Q: The target is an ArsR family transcriptional regulator from Clostridium, and the binder is an antibody Fv. I'll write H: for its heavy chain and L: for its light chain, numbering each straight through from its first residue.
Target sequence: MRVNYEILNILYHMEAWSKIVAATQKEIIAALAGEKVIFTEKTIYLHLRELIRLGYVKYGIMKLNAKTYYVSAKGLEWMKEMEKKDF
Starting antibody, VH then VL: VH: EVQLVESGPSLVKPSQTLSLTCSVTGDSITRGYWNWIRKFPGNKLEFMGYILYYGYTVYKPSLKSRISITRDTSKNQYFLQLNSVTAEDTATYYCARSELVAKGFSHVIDYWGQGTSVTVSS VL: DIQMTQTTSSLSASLGDGITISCRASQDISNKLNWYQQKPDGTVKLLIYYASNLQSGVPSRFSGSGSGTDYSLTISNLEQEDIATYFCQQSFNISFTFGGGTKLEIK

In silico complex, binder last:
Amino acid sequence: MRVNYEILNILYHMEAWSKIVAATQKEIIAALAGEKVIFTEKTIYLHLRELIRLGYVKYGIMKLNAKTYYVSAKGLEWMKEMEKKDF
Amino acid sequence: EVQLVESGPSLVKPSQTLSLTCSVTGDSITRGYWNWIRKFPGNKLEFMGYILYYGYTVYKPSLKSRISITRDTSKNQYFLQLNSVTAEDTATYYCARSELVAKGFSHVIDYWGQGTSVTVSS
Amino acid sequence: DIQMTQTTSSLSASLGDGITISCRASQDISNKLNWYQQKPDGTVKLLIYYASNLQSGVPSRFSGSGSGTDYSLTISNLEQEDIATYFCQQSFNISFTFGGGTKLEIK
């Protein structure tokens, strides 16, 4: 839950809101690290796959053969609900 | 029935740090987005920044080098520090809560404090 | 920054009239526009969000419309309590910006 929230929150604040302005996994990790949030690449990879499966994140346009990710409205609805729960 | 109340000095000398407190009742500052907004003479409003969940902060780029927004969750208060003020920082300062409207990827500022007037003068 | 322009800085109208306040963005903001009311005592209240949605507790005589770069707030059946300054604000991006405000007076 917390890893999913952090990924959605950073994507929102990177303005990764559509397939044209989507972010790569490396960009997500770097932005999280800039906020002093450190997860392993494997953890981020696995949680991005889960967020895709749940429809909270979508694939964007590829950048030099790297997958890109953007947050969906459904993902933002989930993020807003999690903020109310104080985890 | 969220209520926000600003407090702090009404007069600050140039080059000093402006420090303001927002005291929040009716909701926890661990949830939502907690903003600072100011209104210049002549009715011009400016978004300054916000703090949200786990202390994540966003600042207006033009203020980023001088601004800090922090919080004390045990007191349900959040704070503005604005360094190196000049007369151009003279304004009424508001604290405000905003909410994410996930449909459409937008924000709304749904509760505002009454505002506190700050003059920067030598 | 996205510039928000309210070309009319003040309006004067009679009780019972309808008025329209305009707001223009320097680029398409895809209906991500909010309207706020600031009363003379300084109290600020959200009226309209996402261009046309009425906030809970706001009288139905307030309405919002527009798209793209051009947006409007309409107030019908003006009442004395509507004396205020009205601000538009874009939330298209995280760098929120506000219009210069339109002051409404009742003659």
């Amino acid at each position: 839950m917390r890893v999913n929230y952090e990924i959605l929150n950073i994507l929102y604040h990177m303005e990764a809101w559509s397939k044209i302005v989507a972010a790569t996994q490396k960009e997500i990790i770097a932005a999280l690290a800039g906020e002093k949030v450190i997860f392993t690449e494997k953890t981020i990879y696995l949680h991005l796959r889960e967020l895709i499966r749940l429809g909270y994140v979508k694939y964007g346009i590829m950048k030099l053969n790297a997958k890109t990710y953007y947050v969906s409205a459904k993902g933002l609805e989930w993020m807003k609900e999690m903020e109310k729960k104080d985890f | 029935e969220v209520q926000l109340v600003e407090s702090g000095p009404s007069l600050v000398k140039p080059s000093q740090t402006l420090s303001l407190t927002c005291s929040v009742t009716g909701d926890s500052i661990t949830r939502g987005y907690w903003n600072w907004i100011r209104k210049f003479p002549g009715n011009k409003l400016e978004f300054m920044g916000y703090i949200l969940y786990y202390g994540y902060t966003v600042y207006k780029p033009s203020l980023k080098s001088r601004i800090s927004i922090t919080r004390d969750t045990s007191k349900n208060q959040y704070f503005l520090q604005l360094n190196s003020v000049t007369a151009e920082d003279t304004a009424t300062y508001y604290c405000a809560r905003s909410e994410l409207v996930a449909k459409g990827f937008s924000h709304v500022i749904d509760y505002w404090g009454q505002g506190t007037s700050v003059t920067v003068s030598s | 920054d996205i510039q928000m322009t309210q070309t009319t800085s003040s309006l004067s109208a009679s009780l019972g009239d309808g008025i329209t306040i305009s707001c223009r963005a320097s680029q398409d903001i895809s209906n991500k526009l909010n309207w706020y009311q600031q009363k003379p005592d300084g109290t600020v209240k959200l009226l309209i969000y996402y261009a046309s949605n009425l906030q809970s507790g706001v009288p139905s005589r307030f309405s919002g419309s527009g798209s793209g770069t051009d947006y409007s707030l309409t107030i019908s059946n003006l009442e004395q309590e509507d004396i205020a300054t009205y601000f538009c604000q874009q939330s298209f991006n995280i760098s929120f910006t506000f219009g210069g405000g339109t002051k409404l007076e009742i003659k």
Both the structures and their effects on binding are computed estimates from models, and no experiment has tested them. First candidate: F to T at position H:105, in CDR-H3, with F to T at position L:92, in CDR-L3. Does binding survive these edits intact?

A: No, it is predicted to weaken greatly, so the starting design remains the current lead. There, H:F105 packs against the target's W17, V71, S72, A73 and L76, while L:F92 only grazes W17. In the candidate, neither T is placed with confidence. T is smaller than F and has no ring, so it probably fills that greasy patch poorly, though the two edits can't be separated.

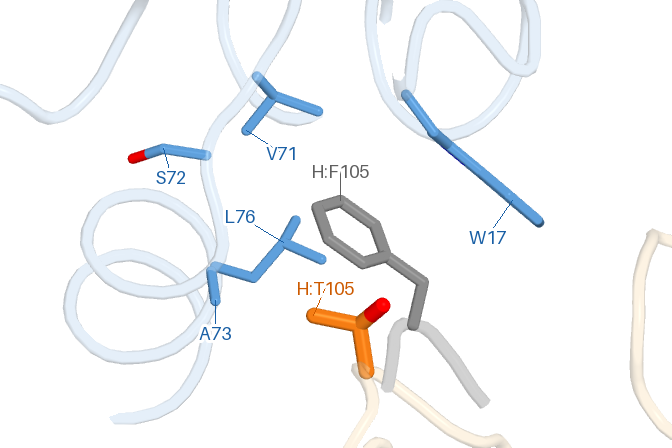
Close-up of F to T at position H:105, laid onto the earlier design's pose, with the old side chain gray, the new one orange and the target's W17, V71, S72, A73 and L76 blue. Here and below, any dashes link polar atoms that lie close in one sampled model; a bond that most other predictions lack is treated as absent in the text.

Q: Next, Y to Q at position H:50, in CDR-H2, and H to M at position H:107, in CDR-H3. Would you expect this pair to loosen the binder's hold on the target?

A: Yes, the hold is expected to loosen by a wide margin, and the lead is unchanged. H:Y50 both packs on the target's H13 and hydrogen-bonds to it, and H:H107 hydrogen-bonds to the target's Y12. The model can't settle either replacement. Q is polar but has no aromatic ring, and M is a poor hydrogen-bonding partner, so each edit plausibly gives up part of what was there.

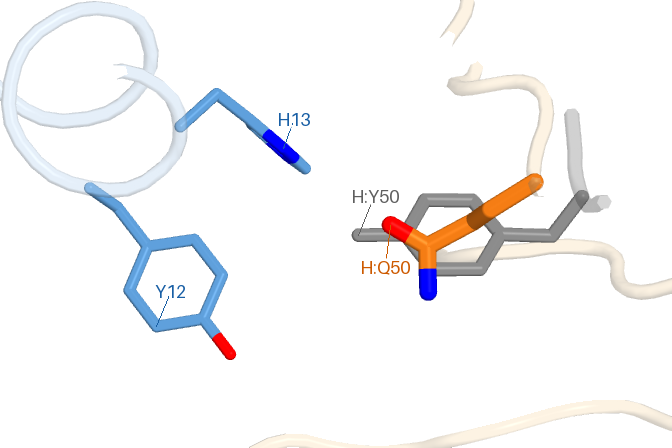
Close-up of Y to Q at position H:50, with the target's Y12 and H13.

Q: Now Y to W at position H:50, together with E to S at position H:99, in CDR-H3. Where does this candidate land relative to the current lead?

A: Far below it, according to the predictions, and the lead stands. H:Y50 has its packing and hydrogen bond with the target's H13, and H:E99 forms a salt bridge with the target's K80. Both new side chains are left without a trustworthy position. S carries no charge, so it can't replace the salt bridge, while W is bulkier than Y and may not fit beside H13. Either edit could be responsible.

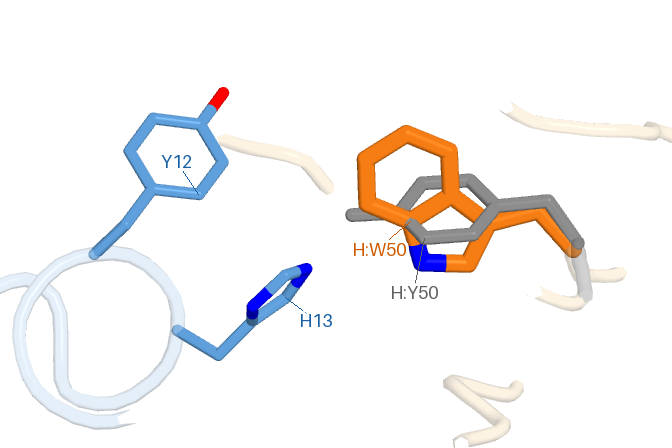
Close-up of Y to W at position H:50, laid onto the earlier design's pose, with the target's Y12 and H13.

Q: Say what two edits in CDR-H2, Y to R at position H:50 and Y to R at position H:56, do to the interaction with the target.

A: They are predicted to loosen it severely, and neither is carried forward. In the lead, H:Y50 serves the target's H13, and H:Y56 packs on the target's I10, H13 and E35. Neither R finds a reliable place in the model. The pair swaps two aromatic rings for two positive charges, which probably suits H13 and I10 badly. An R might have been expected to pair with the acidic E35, but no such contact can be read here.

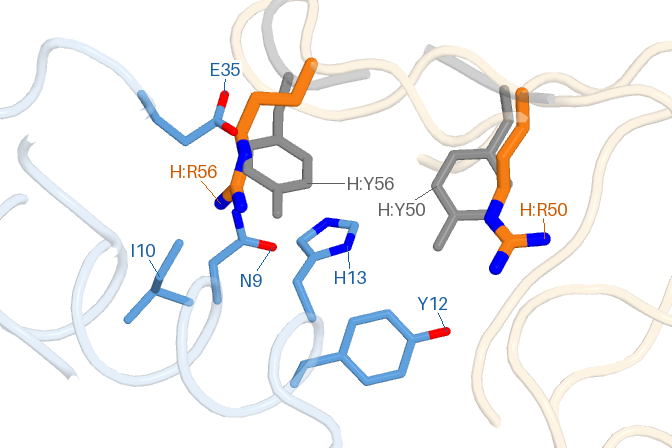
Close-up of Y to R at positions H:56 and H:50, with the target's N9, I10, Y12, H13 and E35.

Q: Is E to D at position H:99, combined with N to H at position L:93, in CDR-L3, a gain-of-affinity substitution?

A: No, affinity is predicted to drop sharply, and the current lead holds its place. H:E99 packs on the target's K80 and forms a salt bridge with it, whereas L:N93 makes only slight contact with the target's E15 and W17. The model is unsure of both new residues. D keeps the negative charge on a shorter side chain, so it may not reach K80 as well. The change at L:93 could also contribute.

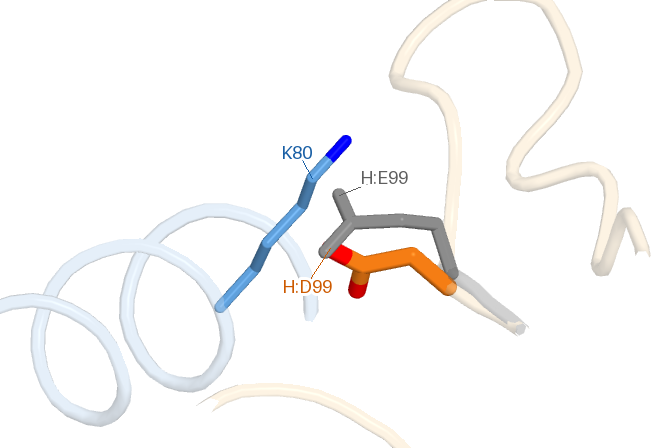
Close-up of E to D at position H:99, laid onto the earlier design's pose, with the target's K80.

Q: I'm worried that Y to W at position H:53, in CDR-H2, with F to M at position H:105 might wreck binding. Should I be?

A: Yes, binding is predicted to worsen greatly, so the lead stays as it was. H:Y53 packs on the target's Y5 and F87, and H:F105 covers the patch from W17 to L76. Neither new side chain gets a dependable position. M is greasy like F but not aromatic, so the ring itself may matter at H:105. That remains a guess, because W at H:53 changed at the same time.

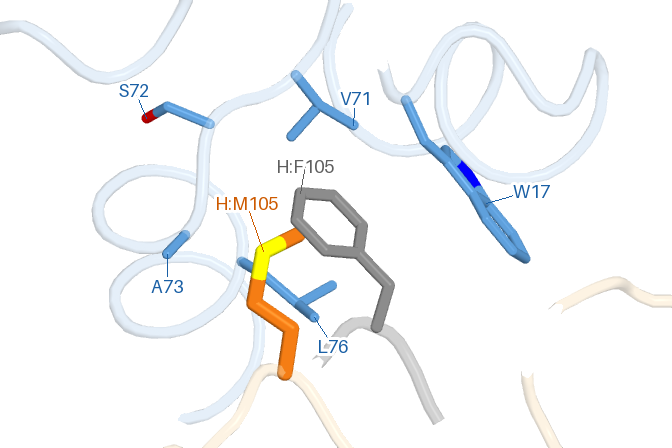
Close-up of F to M at position H:105, with the target's W17, V71, S72, A73 and L76.

Q: Does binding survive Y to S at position H:53 and Y to W at position H:56 intact?

A: No, it is predicted to weaken, plainly but not drastically, and the lead is kept. This time the contacts can be read. H:S53 only brushes the target's Y5 and no longer reaches F87, as expected of so small a side chain. H:W56 still packs on I10 and E35 but loses H13. Both positions give something up, and their shares can't be told apart.

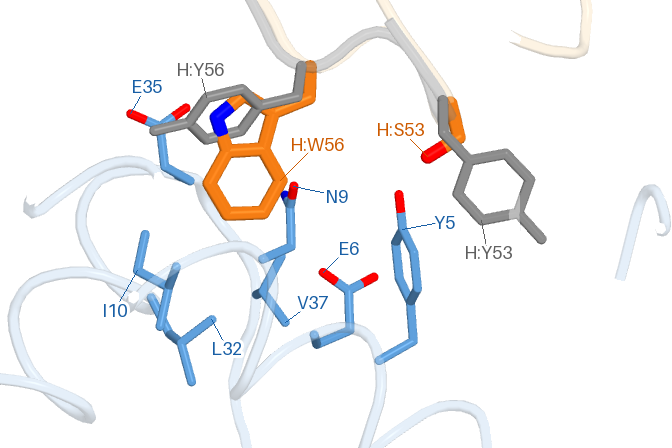
Close-up of Y to W at position H:56 and Y to S at position H:53, with the target's Y5, E6, N9, I10, L32, E35 and V37.

Q: Would you expect Y to W at position H:54, in CDR-H2, with F to T at position H:105, to loosen this binder's hold on the target?

A: Yes, it is expected to loosen substantially, which leaves the lead in place. H:Y54 packs on the target's R2 and F87, and H:F105 on its hydrophobic patch. Neither replacement is confidently modeled. The small, ringless T is a reasonable suspect, since the other candidate carrying it also fell far. Each time it had a partner, though, so this is not proof.

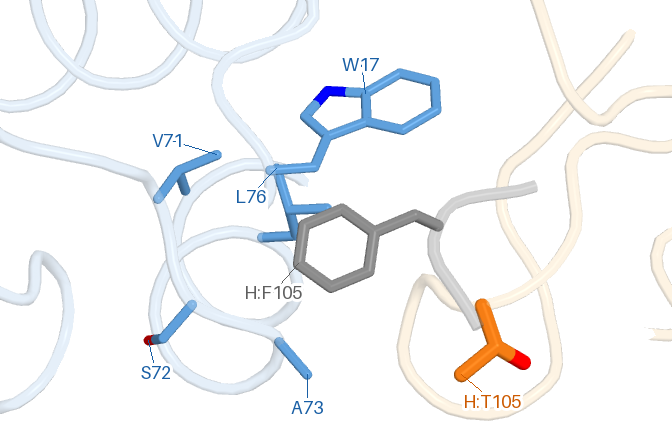
Close-up of F to T at position H:105, laid onto the earlier design's pose, with the target's W17, V71, S72, A73 and L76.

Q: Where does the candidate with R to V at position H:31, in CDR-H1, and F to I at position L:92 land relative to the current lead?

A: Well below it, by prediction, so neither edit is adopted. H:R31 packs on the target's E83 and K84 and forms a salt bridge with D86, while L:F92 has only its light touch on W17. Both new residues are poorly resolved in the model. V has no charge with which to answer D86, which probably hurts, though the light-chain edit can't be ruled out.

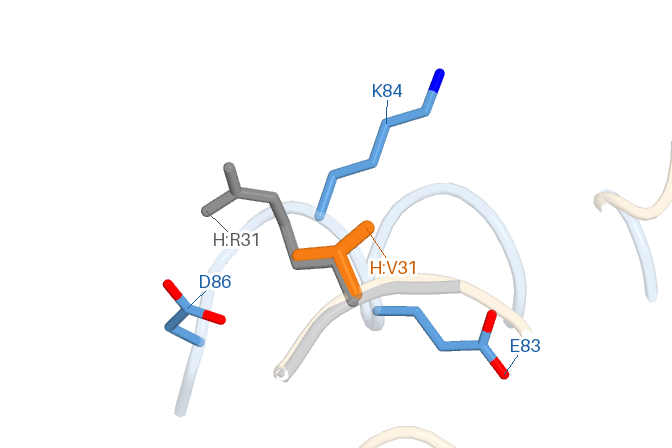
Close-up of R to V at position H:31, laid onto the earlier design's pose, with the target's E83, K84 and D86.

Q: Say what Y to T at position H:33, in CDR-H1, and Y to H at position H:53 do to the interaction.

A: They are predicted to loosen it markedly, and the current lead is retained. H:Y33 lightly touches the target's Y12, H13, M79 and E83, and H:Y53 packs on Y5 and F87. The model commits to no position for T33 or H53. Both replacements are smaller than Y, so lost contact surface is a likely cause, without showing which position matters more.

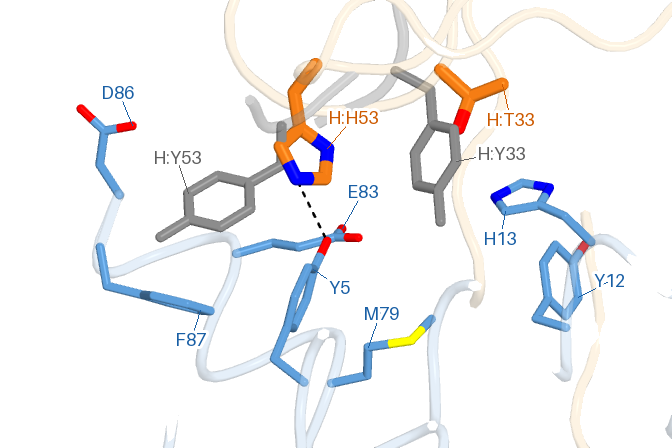
Close-up of Y to H at position H:53 and Y to T at position H:33, with the target's Y5, Y12, H13, M79, E83, D86 and F87.

Q: Is Y to F at position H:53, paired with E to G at position H:99, a gain-of-affinity substitution?

A: No, the pair is predicted to reduce affinity by a large margin, and the lead doesn't change. F keeps the ring that Y53 rests on the target's Y5 and F87, losing only the hydroxyl. G has no side chain at all, so it can't form the salt bridge that H:E99 makes with K80. That makes H:99 the likelier source of the loss, but neither new residue is placed confidently and the edits weren't tried apart.

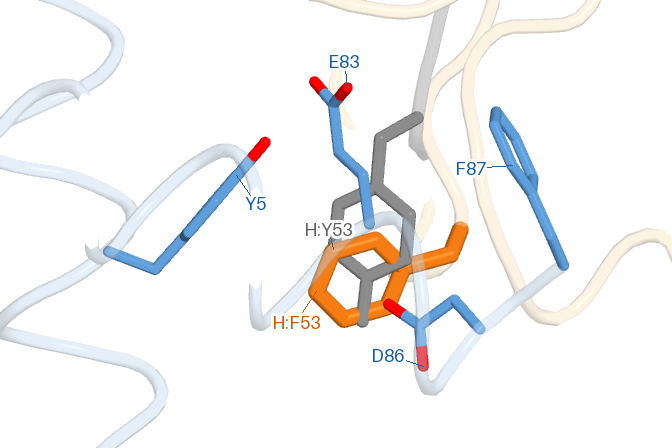
Close-up of Y to F at position H:53, with the target's Y5, E83, D86 and F87.

Q: I'm worried Y to K at position H:33 and Y to Q at position H:50 might wreck binding. Should I be?

A: Yes, a large loss is predicted, and the lead survives unchanged. The edits remove H:Y33, with its light contacts on Y12, H13, M79 and E83, and H:Y50, with its packing and hydrogen bond at H13. The model gives no firm position to K33 or Q50. Two aromatic rings disappear together, which probably costs packing. K might have been attracted to the acidic E83, but any such benefit doesn't rescue the pair.

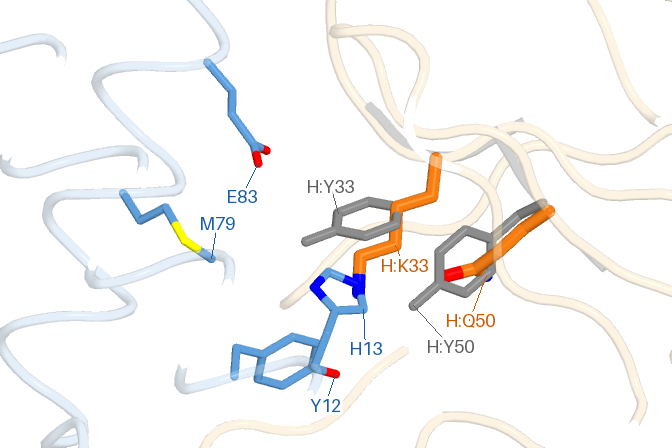
Close-up of Y to K at position H:33 and Y to Q at position H:50, laid onto the earlier design's pose, with the target's Y12, H13, M79 and E83.

Q: Does binding survive L to T at position H:52, in CDR-H2, and E to W at position H:99 intact?

A: No, it is predicted to weaken badly, and both edits are dropped. H:L52 packs on the target's H13, and H:E99 holds K80 through its salt bridge. Neither T52 nor W99 is modeled with confidence. W is large and uncharged, so it can't stand in for E opposite K80, and T is less greasy than L. The loss can't be divided between them.

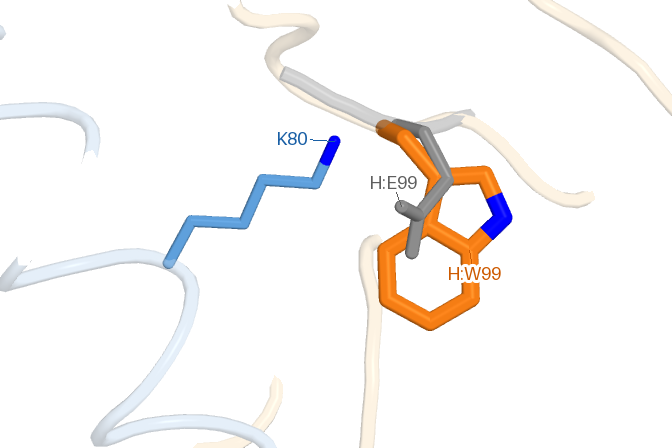
Close-up of E to W at position H:99, laid onto the earlier design's pose, with the target's K80.

Q: Would you expect L to S at position H:52 and Y to D at position H:56 to loosen the hold on the target?

A: Yes, the model expects it to loosen greatly, so the starting design is still the lead. H:L52 packs on H13, and H:Y56 on I10, H13 and E35. Both replacements end up without a dependable position. D would bring a negative charge close to the target's own acidic E35, where repulsion is likely. S, small and polar, may add to the damage.

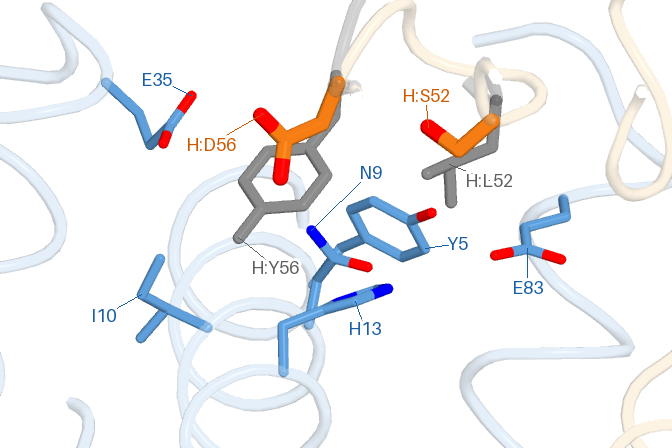
Close-up of Y to D at position H:56 and L to S at position H:52, laid onto the earlier design's pose, with the target's Y5, N9, I10, H13, E35 and E83.

Q: Where does the candidate with Y to L at position H:54 and Y to F at position H:56 land relative to the current lead?

A: Above it, by prediction, so both edits are carried forward in a new lead. H:L54 keeps its packing on the target's R2 and trades F87 for Y5. H:F56 still packs on I10, H13 and E35, so losing the hydroxyl costs no listed contact there. Elsewhere, H:F105 now also packs on the target's Y12, and its backbone hydrogen-bonds to Y12. Those added contacts may explain the gain, but the credit belongs to the pair.

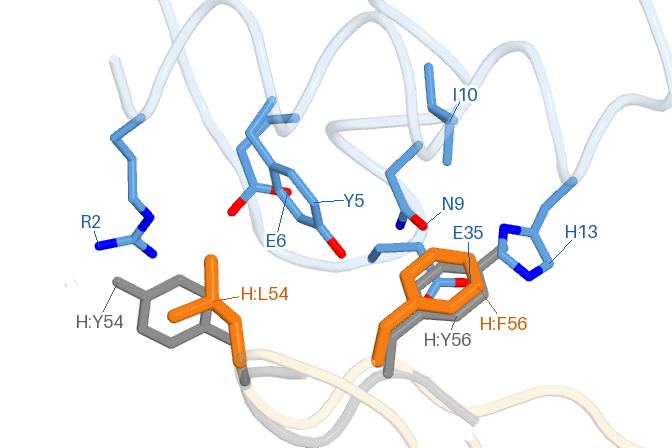
Close-up of Y to F at position H:56 and Y to L at position H:54, with the target's R2, Y5, E6, N9, I10, H13 and E35.

Q: Starting from that lead, say what T to K at position H:30, in CDR-H1, and F to H at position H:56 do to the interaction.

A: They are predicted to tighten it, and the design with both becomes the current lead. H:F56 had packed on I10, H13 and E35; H:H56 instead hydrogen-bonds to the target's E6. A polar ring that can bond with an acidic residue may suit this spot better than a purely greasy one. H:T30 had just touched E83 and D86, and K30 makes no steady contact, so its part in the gain is unclear.

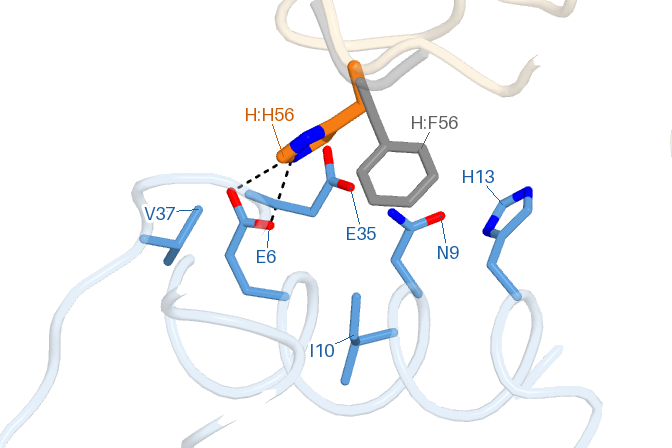
Close-up of F to H at position H:56, with the target's E6, N9, I10, H13, E35 and V37.

Q: Is Y to I at position H:53 with F to L at position H:105 a gain-of-affinity substitution on this lead?

A: No, affinity is predicted to fall steeply, and the lead keeps K30, L54 and H56. In it, H:Y53 packs on the target's Y5, E83 and F87, and H:F105 on Y12, W17, V71, S72, A73 and L76. The model can't place I53 or L105 reliably. Both replacements are greasy but ringless, which suggests that hydrophobic character alone doesn't make up for a lost aromatic.

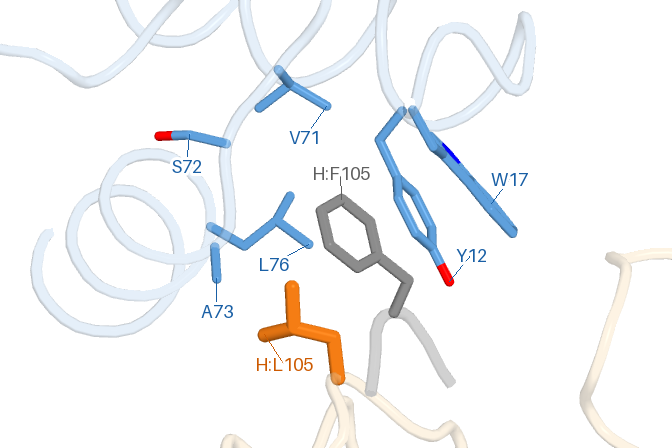
Close-up of F to L at position H:105, laid onto the earlier design's pose, with the target's Y12, W17, V71, S72, A73 and L76.

Q: I'm worried Y to L at position H:53 and L to W at position H:54 might wreck binding. Should I be?

A: Partly: binding is predicted to worsen, though not drastically, and the lead remains. H:L53 keeps Y5 and F87 but loses E83. H:W54 actually reaches more of the target, packing on R2, Y5, E6 and F87, and H:H56 and H:H107 gain packing on E6 and Y12. The contacts alone don't explain the loss; more of them needn't mean a better predicted interface.

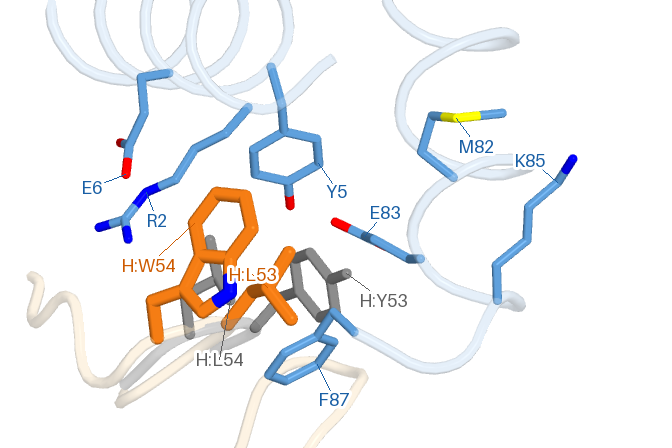
Close-up of Y to L at position H:53 and L to W at position H:54, with the target's R2, Y5, E6, M82, E83, K85 and F87.

Q: Which design is the overall best, then?

A: The current lead, which differs from the start by T to K at position H:30, Y to L at position H:54 and Y to H at position H:56. It is predicted to be far better than the start, with moderate confidence in its modeled interface.
Best design, VH then VL: VH: EVQLVESGPSLVKPSQTLSLTCSVTGDSIKRGYWNWIRKFPGNKLEFMGYILYLGHTVYKPSLKSRISITRDTSKNQYFLQLNSVTAEDTATYYCARSELVAKGFSHVIDYWGQGTSVTVSS VL: DIQMTQTTSSLSASLGDGITISCRASQDISNKLNWYQQKPDGTVKLLIYYASNLQSGVPSRFSGSGSGTDYSLTISNLEQEDIATYFCQQSFNISFTFGGGTKLEIK

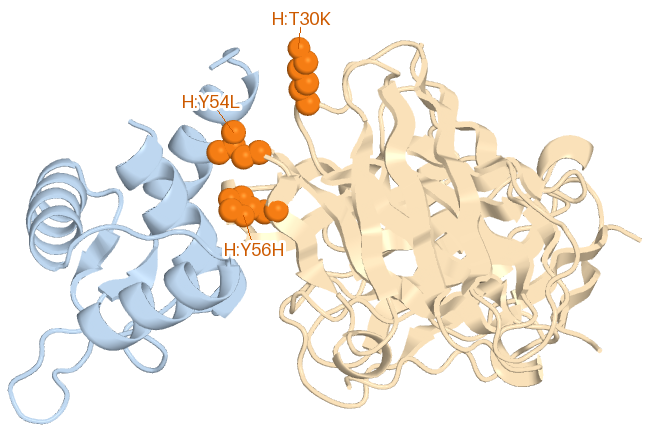
The whole final complex, with the target pale blue, the binder pale orange and the side chains that differ from the start shown as orange spheres.

Q: So what does this target want from a binder?

A: The predictions favor a heavy-chain-led interface with aromatic side chains at key points. At H:105, keep F against the patch around W17, V71 and L76; T, M and L all came with large losses. At H:50, keep Y for H13, since Q, W and R fared no better. Y also looks best at H:53, where none of six replacements helped, and H:Y33 is worth keeping despite its light contacts.

Charge matters at the edges. E at H:99 faces K80, and even D, with the same charge, came with a large loss. R at H:31 sits among E83, K84 and D86, where V did poorly. H at H:107 bonds with Y12, and L at H:52 packs on H13; their polar or greasy replacements, M at H:107 and T or S at H:52, all sat in losing pairs.

The openings for improvement lie in CDR-H2. L at H:54 came with a gain, while W there was in two losing pairs. At H:56, F and then H were accepted, with H bonding to E6; avoid D, R and W. K at H:30 is in the best design, but its own value is unknown.

All of this carries one doubt: every candidate changed two residues at once, so these are patterns across pairs, not isolated effects. Contacts such as those of H:L100, H:A102 and L:I94 were never varied, so keeping them is simply the cautious choice.